# An anti-TPPP Fv on a lysine-rich face

The residue that stood out at this site was an aspartate. It sat on a face of the target crowded with lysines, and one antibody loop gathered around it. The target was tubulin polymerization promoting protein (TPPP) from Clupeocephala, a large group of bony fishes; the sequence used may be a single domain of it. The binder was an antibody Fv, a VH paired with a VL.

Target sequence: MLYFSLLTALEEAFRRFAIHGDTRATGKEMHGKNWSKLCKDCGVIDGKSITLTDVDIVFSKVKKKSARNITYDEFKTALAELARKKYKDKTGEERLRN

Starting design: VH: QVQLQESGPGLVAPSQSLSITCTVSGFSLTDSHINWVRQPPGKGLEWLGMITYDGSTGYNSALKSRLSISKDNSKSQVFLKMNSLHTDDTARYYCARGTISSFTYWGQGTTLTVSS VL: DIVLTQSPASLSASVGETVTITCRASGNIDDVLAWYQQKQGKSPQLLVYYADMLFDGVPSRFSGSGSGTQYSLKINSLQPEDFGSYYCQHIDDYSSTFGGGTKLEIK

Modelled complex:
């Protein structure tokens, strides 16, 4: 129940950022610019463990070839990839807590 | 700490081949794209080509027939090879880490002079 | 292939002035445009990505704007350290191109 509620909130955040500043966006796909802005605004890009380049690479890995946008499913995959990168950089004691 | 460093021969005769190595640290080549850019003295930046995290390559269409980019992930090295050198290939050669939005980390570059 | 036409090729200005550099693309690049500063003898440094997003640590007197095929970099209240060369860049899958550059000189 709680886990399901978090996933619903995540999908809503995706839709909001997918249409941010783009009057023609449908909210079904997210442009790489909006992905980068989300990562910057939410503090995912911290200049230490996760950089702009890291978030760009993750976007490139999950998107279809020649696409400039990602779907919600691809967005979830991208978040999982970033979480693995951030978790990998933490100490062993912090990883055990998580 | 992300670092890229180029190394090359410095001086090469015309018609010979160039091999420049980009050695990286602070990140894995399996998580990055690496780009090559050159700059002739007093002139602008020219993109040469790139190699992706998974080993795919792309090249400047005007130079494609003379270029080859490869990497060794285990040695953290990316290689630029260019054949049939001309004096016009005299430039500073950079490698850079980046992807679809920008190149955020650049090496300091290595100078190649093509001269008799 | 996308061609970027950067103008002006050179520009003279005084400290305290506001300048604008433009970059025109041969086709729609959908905000995928970066701006770099290069001081003499140094590697390029990122200023702006995705047309208008300021890279961390870059002074707020720099700003990017534009859409479609027309993009600009604006520098308000020029400082002595802002003189140098500026380049725009577009990146596609497996390719990239730079504008011809703009040399910004002190008047």
């Amino acid at each position: 129940m709680l886990y399901f509620s978090l996933l619903t909130a995540l999908e809503e955040a995706f839709r909001r950022f997918a249409i941010h500043g783009d009057t023609r966006a449908t909210g079904k796909e997210m442009h790489g610019k909006n992905w980068s802005k989300l990562c910057k605004d939410c503090g995912v890009i911290d200049g230490k463990s996760i950089t702009l380049t890291d978030v760009d690479i993750v976007f490139s890995k999950v998107k279809k070839k020649s696409a400039r946008n990602i779907t919600y499913d691809e967005f979830k995959t991208a978040l999982a990839e970033l979480a693995r990168k951030k978790y990998k950089d933490k100490t062993g004691e912090e990883r055990l807590r998580n | 700490q992300v670092q890229l460093q180029e190394s090359g021969p410095g001086l090469v005769a015309p018609s010979q081949s160039l091999s420049i190595t980009c050695t990286v640290s602070g990140f894995s080549l399996t998580d990055s794209h690496i780009n090559w850019v050159r700059q002739p003295p007093g002139k602008g930046l020219e993109w040469l080509g790139m190699i992706t995290y998974d080993g795919s390559t792309g090249y400047n269409s005007a130079l494609k027939s003379r270029l080859s980019i490869s990497k060794d992930n285990s040695k953290s090295q990316v290689f630029l090879k260019m054949n049939s050198l001309h004096t016009d290939d005299t430039a500073r050669y950079y490698c850079a880490r980046g992807t679809i939005s920008s190149f955020t980390y650049w090496g300091q570059g290595t100078t190649l002079t093509v001269s008799s | 292939d996308i061609v970027l036409t950067q103008s002006p090729a050179s520009l003279s200005a005084s400290v305290g002035e506001t300048v604008t550099i433009t970059c025109r693309a041969s086709g729609n690049i959908d905000d995928v445009l970066a701006w770099y500063q290069q001081k003499q003898g140094k590697s390029p440094q990122l200023l702006v990505y995705y047309a208008d997003m300021l890279f961390d640590g870059v002074p707020s007197r720099f700003s990017g704007s534009g859409s479609g095929t027309q993009y600009s970099l604006k520098i308000n209240s020029l400082q002595p350290e802002d003189f140098g060369s500026y380049y725009c860049q577009h990146i596609d899958d497996y390719s990239s191109t730079f504008g011809g550059g703009t040399k910004l000189e002190i008047k």

Structures and outcomes alike were computed, not measured: each change in binding is a structure prediction model's own judgement of the modelled interface. Numbering runs sequentially along each chain.

The aspartate was target D56. In the starting model, VH T99, I100 and S101, all in CDR-H3, met it. The VL faced the lysines, with D31 and D52 both paired with target K33, and D93 with target K63. Each step below was compared with the template, the best-ranked design up to that point.

## Step 1: VH D31Y/S102R with VL Y50L/Y94N

Four mutations came together. VH D31 (CDR-H1) formed a salt bridge with target K61, while VH S102 (CDR-H3) only grazed L52 and D56. VL Y50 (CDR-L2) lay against G32, K33 and S36 and made a backbone hydrogen bond to K33. VL Y94 (CDR-L3) rested on K65.

Log: mut=VH D31Y/S102R, VL Y50L/Y94N vs ref=the template -> predicted far worse. The template stayed as it was. The model placed none of the four new side chains reliably, so there were no new contacts to read. Losing an acid and adding an arginine probably suited a lysine-rich face poorly, but the step could not say which mutation did the harm.

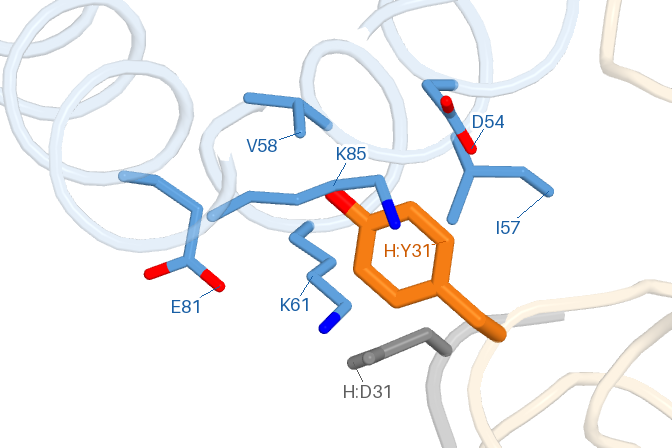
VH D31Y near target residues D54, I57, K61 and K85, with the old side chain in gray, the new one in orange and the target in blue. Dashes in these pictures mark polar contacts in a single prediction; the text counts only contacts that most of the models share.

## Step 2: VL D52S

VL D52, in CDR-L2, formed a salt bridge with target K33. The mutation swapped its charged side chain for a small hydroxyl.

Variant VL D52S | predicted target affinity versus the template | similar. The template was kept. S52 made a hydrogen bond to K33 in place of the salt bridge, and neighbouring VL M53 picked up contact with S36. Serine is still polar enough to engage a lysine, which may be why losing the charge cost so little.

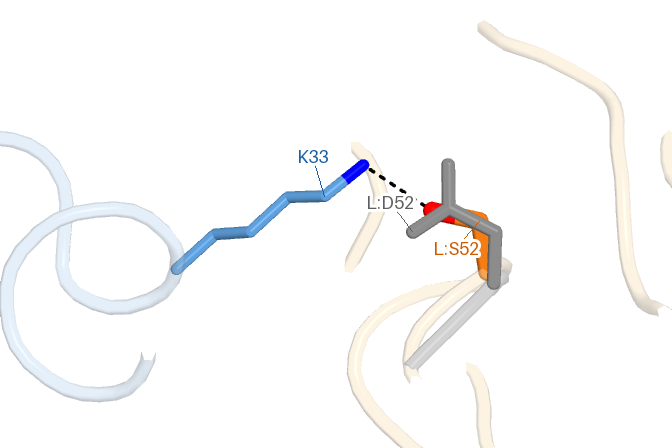
VL D52S beside target residue K33.

## Step 3: VL D93Q

VL D93, in CDR-L3, did two jobs: a salt bridge with target K63, and a side-chain hydrogen bond to the backbone of S66. Glutamine is longer and uncharged.

Scoring of VL D93Q against the target placed it about level with the template, again a prediction, and the template did not change. Q93 hydrogen-bonded to K63 and to the backbone of K65, and also lay against K65. VL M53 gained contacts with S36 and K40. New polar contacts probably made up for the lost charge.

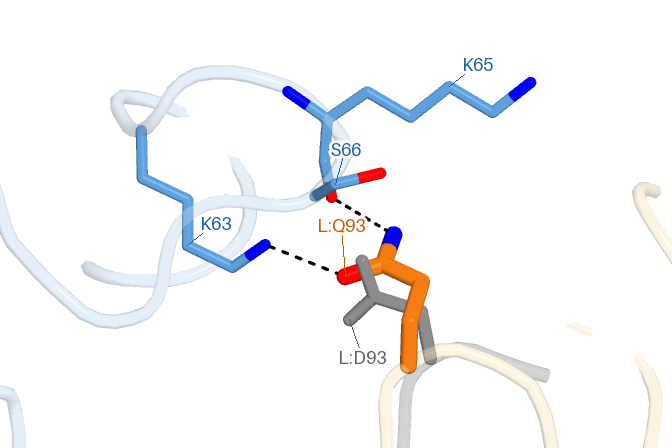
VL D93Q beside target residues K63, K65 and S66.

## Step 4: VH T99S

VH T99, in CDR-H3, hydrogen-bonded to target D56 and packed against D56 and I57. Serine keeps the hydroxyl but drops a methyl group.

So here's the deal with the VH T99S variant: it was predicted to bind the target better, and it became the new template. S99 kept both the hydrogen bond and the packing at D56, and gave up the contact with I57. The smaller side chain may simply have fitted better beside D56 while keeping its polar group.

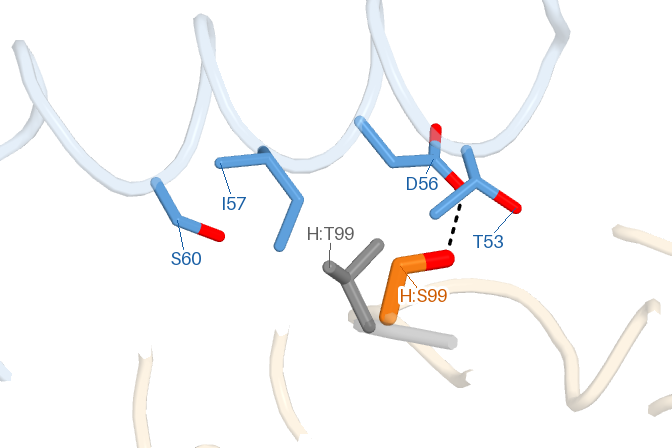
VH T99S near target residues T53, D56, I57 and S60.

## Step 5: VH S101N with VL N28K/I29V/F55V

VH S101 (CDR-H3) hydrogen-bonded to target D56. VL N28 and I29 (CDR-L1) both sat at the fringe, just reaching R68. VL F55 (CDR-L2) packed on L52.

Regarding the target, this four-mutation variant was predicted to be a worse binder than the template, which was retained. N101 still hydrogen-bonded to D56, but VH S99 lost its own hydrogen bond there and I100 lost its packing. VL K28 and V55 had no steady contact, and V29 stayed marginal. VL V32 gained contact with R68, and VL D56 gained a salt bridge with target K40. Valine is smaller than phenylalanine, which may explain the lost contact with L52, but the blame could not be divided among the four.

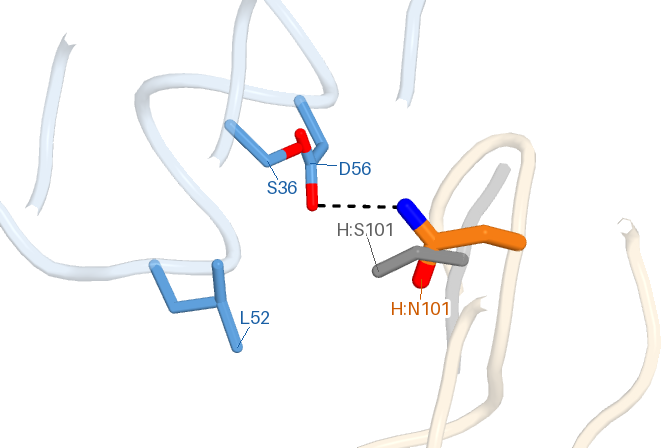
VH S101N near target residues S36, L52 and D56.

## Step 6: VH T104A

VH T104, near the end of CDR-H3, hydrogen-bonded to target T53. Alanine has no group to do that.

Log: mut=VH T104A vs ref=the template -> predicted better. This variant became the template. A104 made only slight contact with T53. The contacts do not explain the gain; at most, they suggest that the lost hydrogen bond had been worth little.

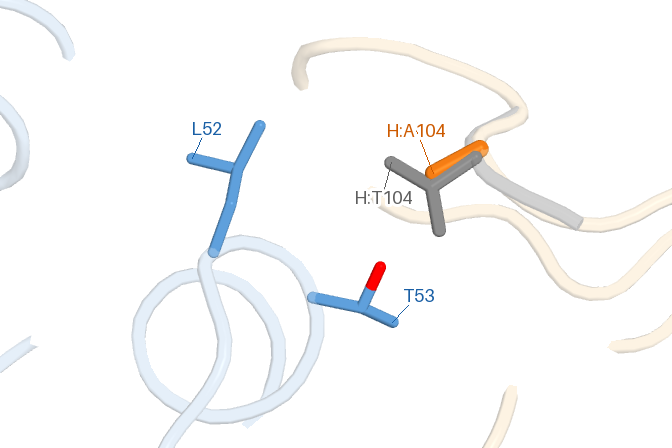
VH T104A beside target residues L52 and T53.

## Step 7: VH T52N/Y53D with VL M53D/F55Y

All four mutations were in second CDRs. VH T52 had no steady contact with the target, and VH Y53 packed on K61. VL M53 lay across K33 and K37, and VL F55 packed on L52.

Variant VH T52N/Y53D, VL M53D/F55Y | predicted target affinity versus the template | higher. It became the template. VL D53 formed a salt bridge with K33, and Y55 kept the packing on L52. VH N52 remained without steady contact, and VH D53 only brushed K61. Elsewhere, VH S99 gained packing on T53 and VL D56 a salt bridge with K40, while VL D31 lost its salt bridge with K33, Y50 its contact with S36 and L54 its backbone hydrogen bond to K40. Added negative charge near lysines is a plausible reason, but the four mutations were not separated here.

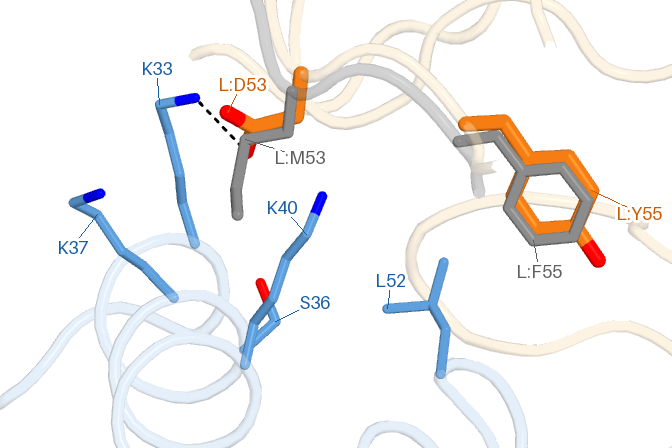
VL M53D and F55Y near target residues K33, S36, K37, K40 and L52.

## Step 8: VH S101N

This mutation had already appeared in step 5, among others. Here it was made alone, on the newer template, where VH S101 still hydrogen-bonded to target D56.

Scoring of VH S101N against the target placed it below the template, by prediction, so the template was kept. N101 held its hydrogen bond to D56, yet S99 lost both its hydrogen bond to D56 and its packing on T53, and I100 shifted from D56 to F59. The bulkier asparagine may have disturbed its neighbours.

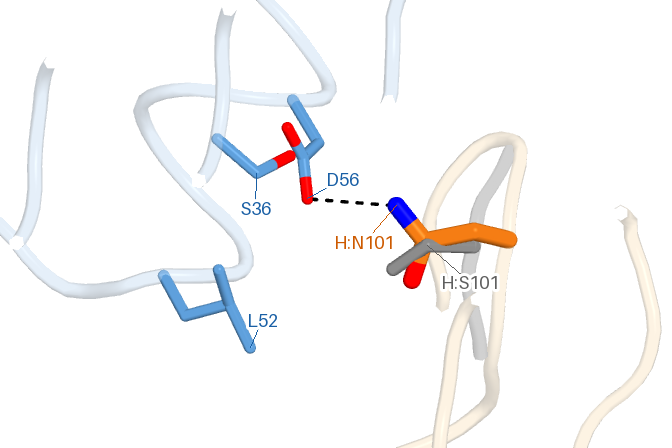
VH S101N on the newer template, near target residues S36, L52 and D56.

## Step 9: VH D31F

In this template, VH D31 (CDR-H1) formed its salt bridge with target K85 rather than K61. Phenylalanine exchanged that charge for a broad aromatic ring.

So here's the deal with the VH D31F variant: it was predicted to bind the target about the same, and the template stood. F31 packed on D54, I57, V58, K61 and K85. Wide packing, partly on hydrophobic residues, probably offset the lost salt bridge.

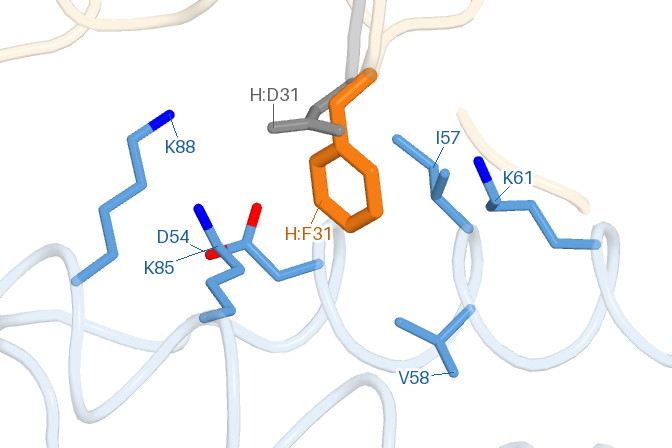
VH D31F near target residues D54, I57, V58, K61 and K85.

## Step 10: VH H33L/G98M with VL N28E/D93I

VH H33 (CDR-H1) packed on target I57, and VH G98 (CDR-H3) made faint contact with T53 and I57. VL N28 was marginal at R68. VL D93 held K63 by a salt bridge and the backbone of S66 by a hydrogen bond.

Regarding the target, this variant was predicted to be a far worse binder than the template, which did not change. None of the new side chains was placed reliably. Isoleucine cannot replace the polar contacts of D93, which may have contributed, but the four effects remained tangled.

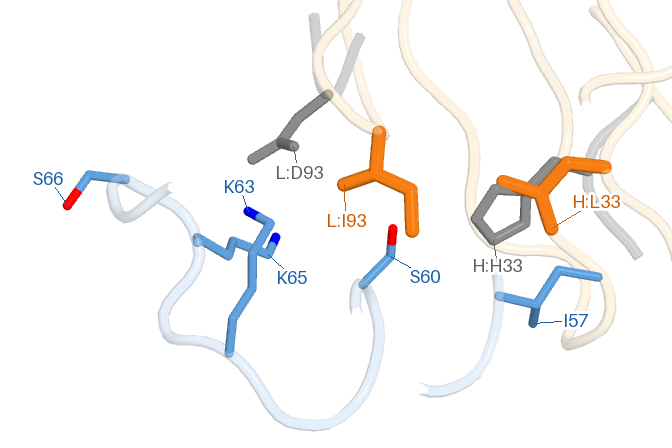
VL D93I and VH H33L near target residues I57, S60, K63, K65 and S66.

## Step 11: VL Y55F

VL Y55, which arrived in step 7, packed on target L52. This mutation restored the original phenylalanine, removing only a hydroxyl.

Log: mut=VL Y55F vs ref=the template -> predicted equivalent. The template was kept. F55 packed on L52 just as Y55 had. The aromatic ring probably does the work, and the hydroxyl seems to add little.

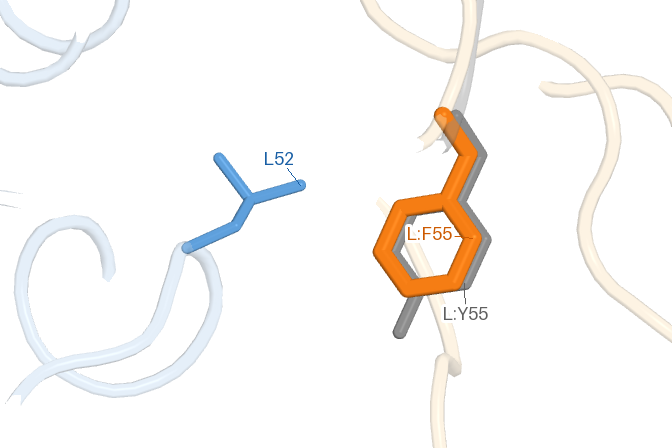
VL Y55F beside target residue L52.

## Step 12: VH S101I

VH S101 was tested again, this time with a branched hydrophobic side chain in place of the serine that hydrogen-bonded to target D56.

Variant VH S101I | predicted target affinity versus the template | far lower. The template remained. I101 packed on D56 without the hydrogen bond. I100 moved off D56 to F59, S60 and K63, VH S99 lost T53, and VL D30 lost its packing on R68. Like asparagine, isoleucine is larger than serine, so bulk may be the shared problem here.

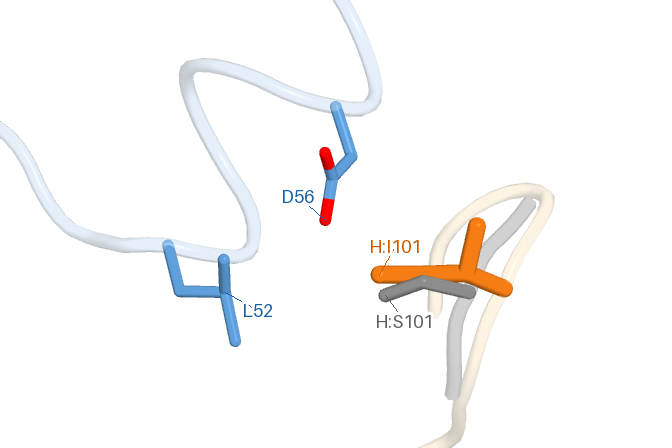
VH S101I beside target residues L52 and D56.

## Step 13: VL Y49W

VL Y49, a framework residue next to CDR-L2, packed on target L52. Tryptophan is larger but also aromatic.

Scoring of VL Y49W against the target placed it far below the template, by prediction, and the template held. W49 packed on both S36 and L52. VL D53 switched its salt bridge from K33 to K40, while VL D31 regained one with K33. The contact list does not account for so large a drop; the extra bulk may have been hard to accommodate.

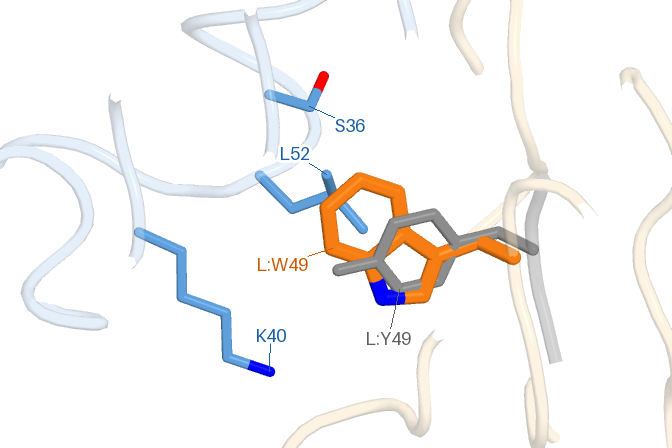
VL Y49W near target residues S36, K40 and L52.

## Step 14: VL L54I

VL L54, in CDR-L2, was only just within reach of target K40. Isoleucine is an isomer of leucine, with the same size and greasiness.

So here's the deal with the VL L54I variant: it was predicted to bind the target about the same, and the template was unchanged. I54 had the same marginal contact with K40. So similar a side chain at the fringe had little to alter.

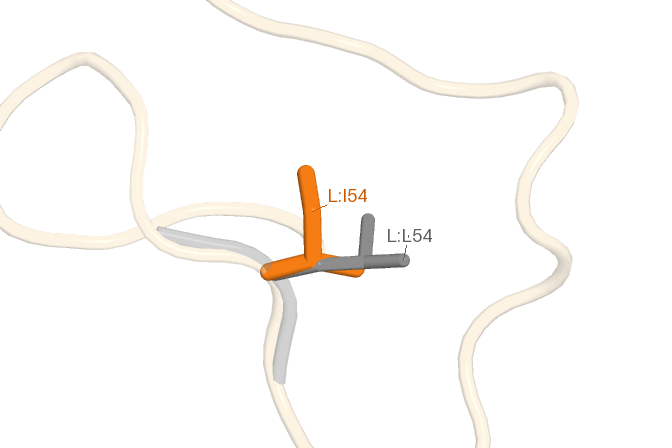
VL L54I, with no target residue close enough to be drawn.

## Step 15: VH I100S with VL I29V/D52W/D93E

VH I100 (CDR-H3) packed on target D56. VL I29 was marginal at R68, VL D52 formed a salt bridge with K33, and VL D93 engaged K63 and the backbone of S66.

Regarding the target, this variant was predicted to be a worse binder than the template, which was retained. S100 made only light contact with D56, F59 and S60, and W52 had no steady contact. E93 kept the salt bridge with K63 but lost the hydrogen bond to S66, while V29 gained a backbone hydrogen bond to R68. VL D31 regained K33 and Y50 regained S36, but Y50 lost its backbone hydrogen bond to K33, and D53 its salt bridge there. Serine offers less hydrophobic surface than isoleucine, and tryptophan has no charge for K33; either may have mattered.

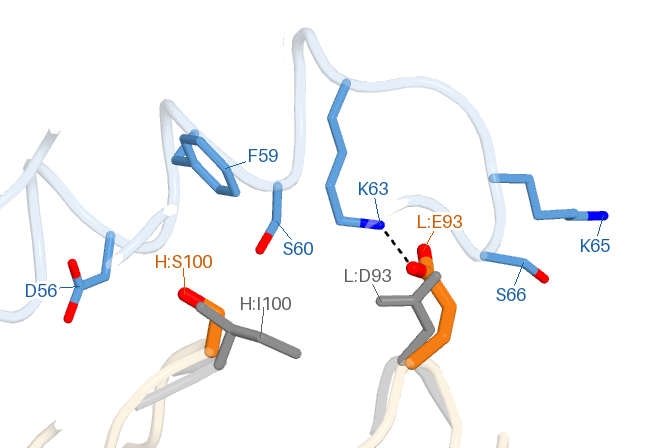
VH I100S and VL D93E near target residues D56, F59, S60, K63 and S66.

## The best design

The template from step 7 was the overall best. It carried VH T52N/Y53D/T99S/T104A and VL M53D/F55Y, and was predicted to bind far better than the start, through an interface modelled with moderate confidence.

Final design: VH: QVQLQESGPGLVAPSQSLSITCTVSGFSLTDSHINWVRQPPGKGLEWLGMINDDGSTGYNSALKSRLSISKDNSKSQVFLKMNSLHTDDTARYYCARGSISSFAYWGQGTTLTVSS VL: DIVLTQSPASLSASVGETVTITCRASGNIDDVLAWYQQKQGKSPQLLVYYADDLYDGVPSRFSGSGSGTQYSLKINSLQPEDFGSYYCQHIDDYSSTFGGGTKLEIK

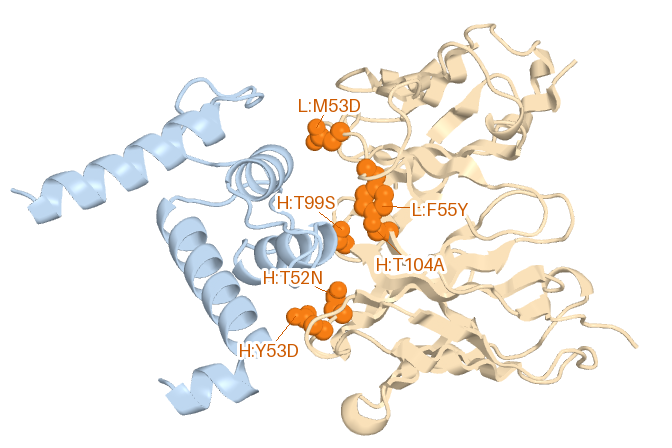
The whole final complex, with the target in pale blue, the binder in pale orange and the side chains that differ from the start as orange spheres.

## What this target wants from a binder

Around target D56, the predictions favored small hydroxyl side chains in CDR-H3. Serine beat threonine at VH 99, and at VH 101 both larger replacements lost, even though asparagine kept its hydrogen bond. VH I100 supplied hydrophobic packing; serine there was tried only within a losing group. At VH 104, alanine was favored over threonine, so a hydrogen bond in the model was no guarantee of value.

Against the lysines, the predictions favored acidic or polar VL side chains. At VL 52, serine matched aspartate for K33, and at VL 93, glutamine matched aspartate for K63. Aspartate at VL 53 also reached K33, but it arrived with three other mutations, so its own share is unknown. VH 31 accepted either an acid or phenylalanine.

Beside L52, VL 55 wanted an aromatic ring, with or without the hydroxyl; valine was tried only in a losing group. VL 49 was best left as tyrosine, since tryptophan was strongly disfavored. In short, the predictions favor keeping CDR-H3 small around D56, meeting the lysines with acidic or polar groups, and avoiding extra bulk at VH 101 and VL 49.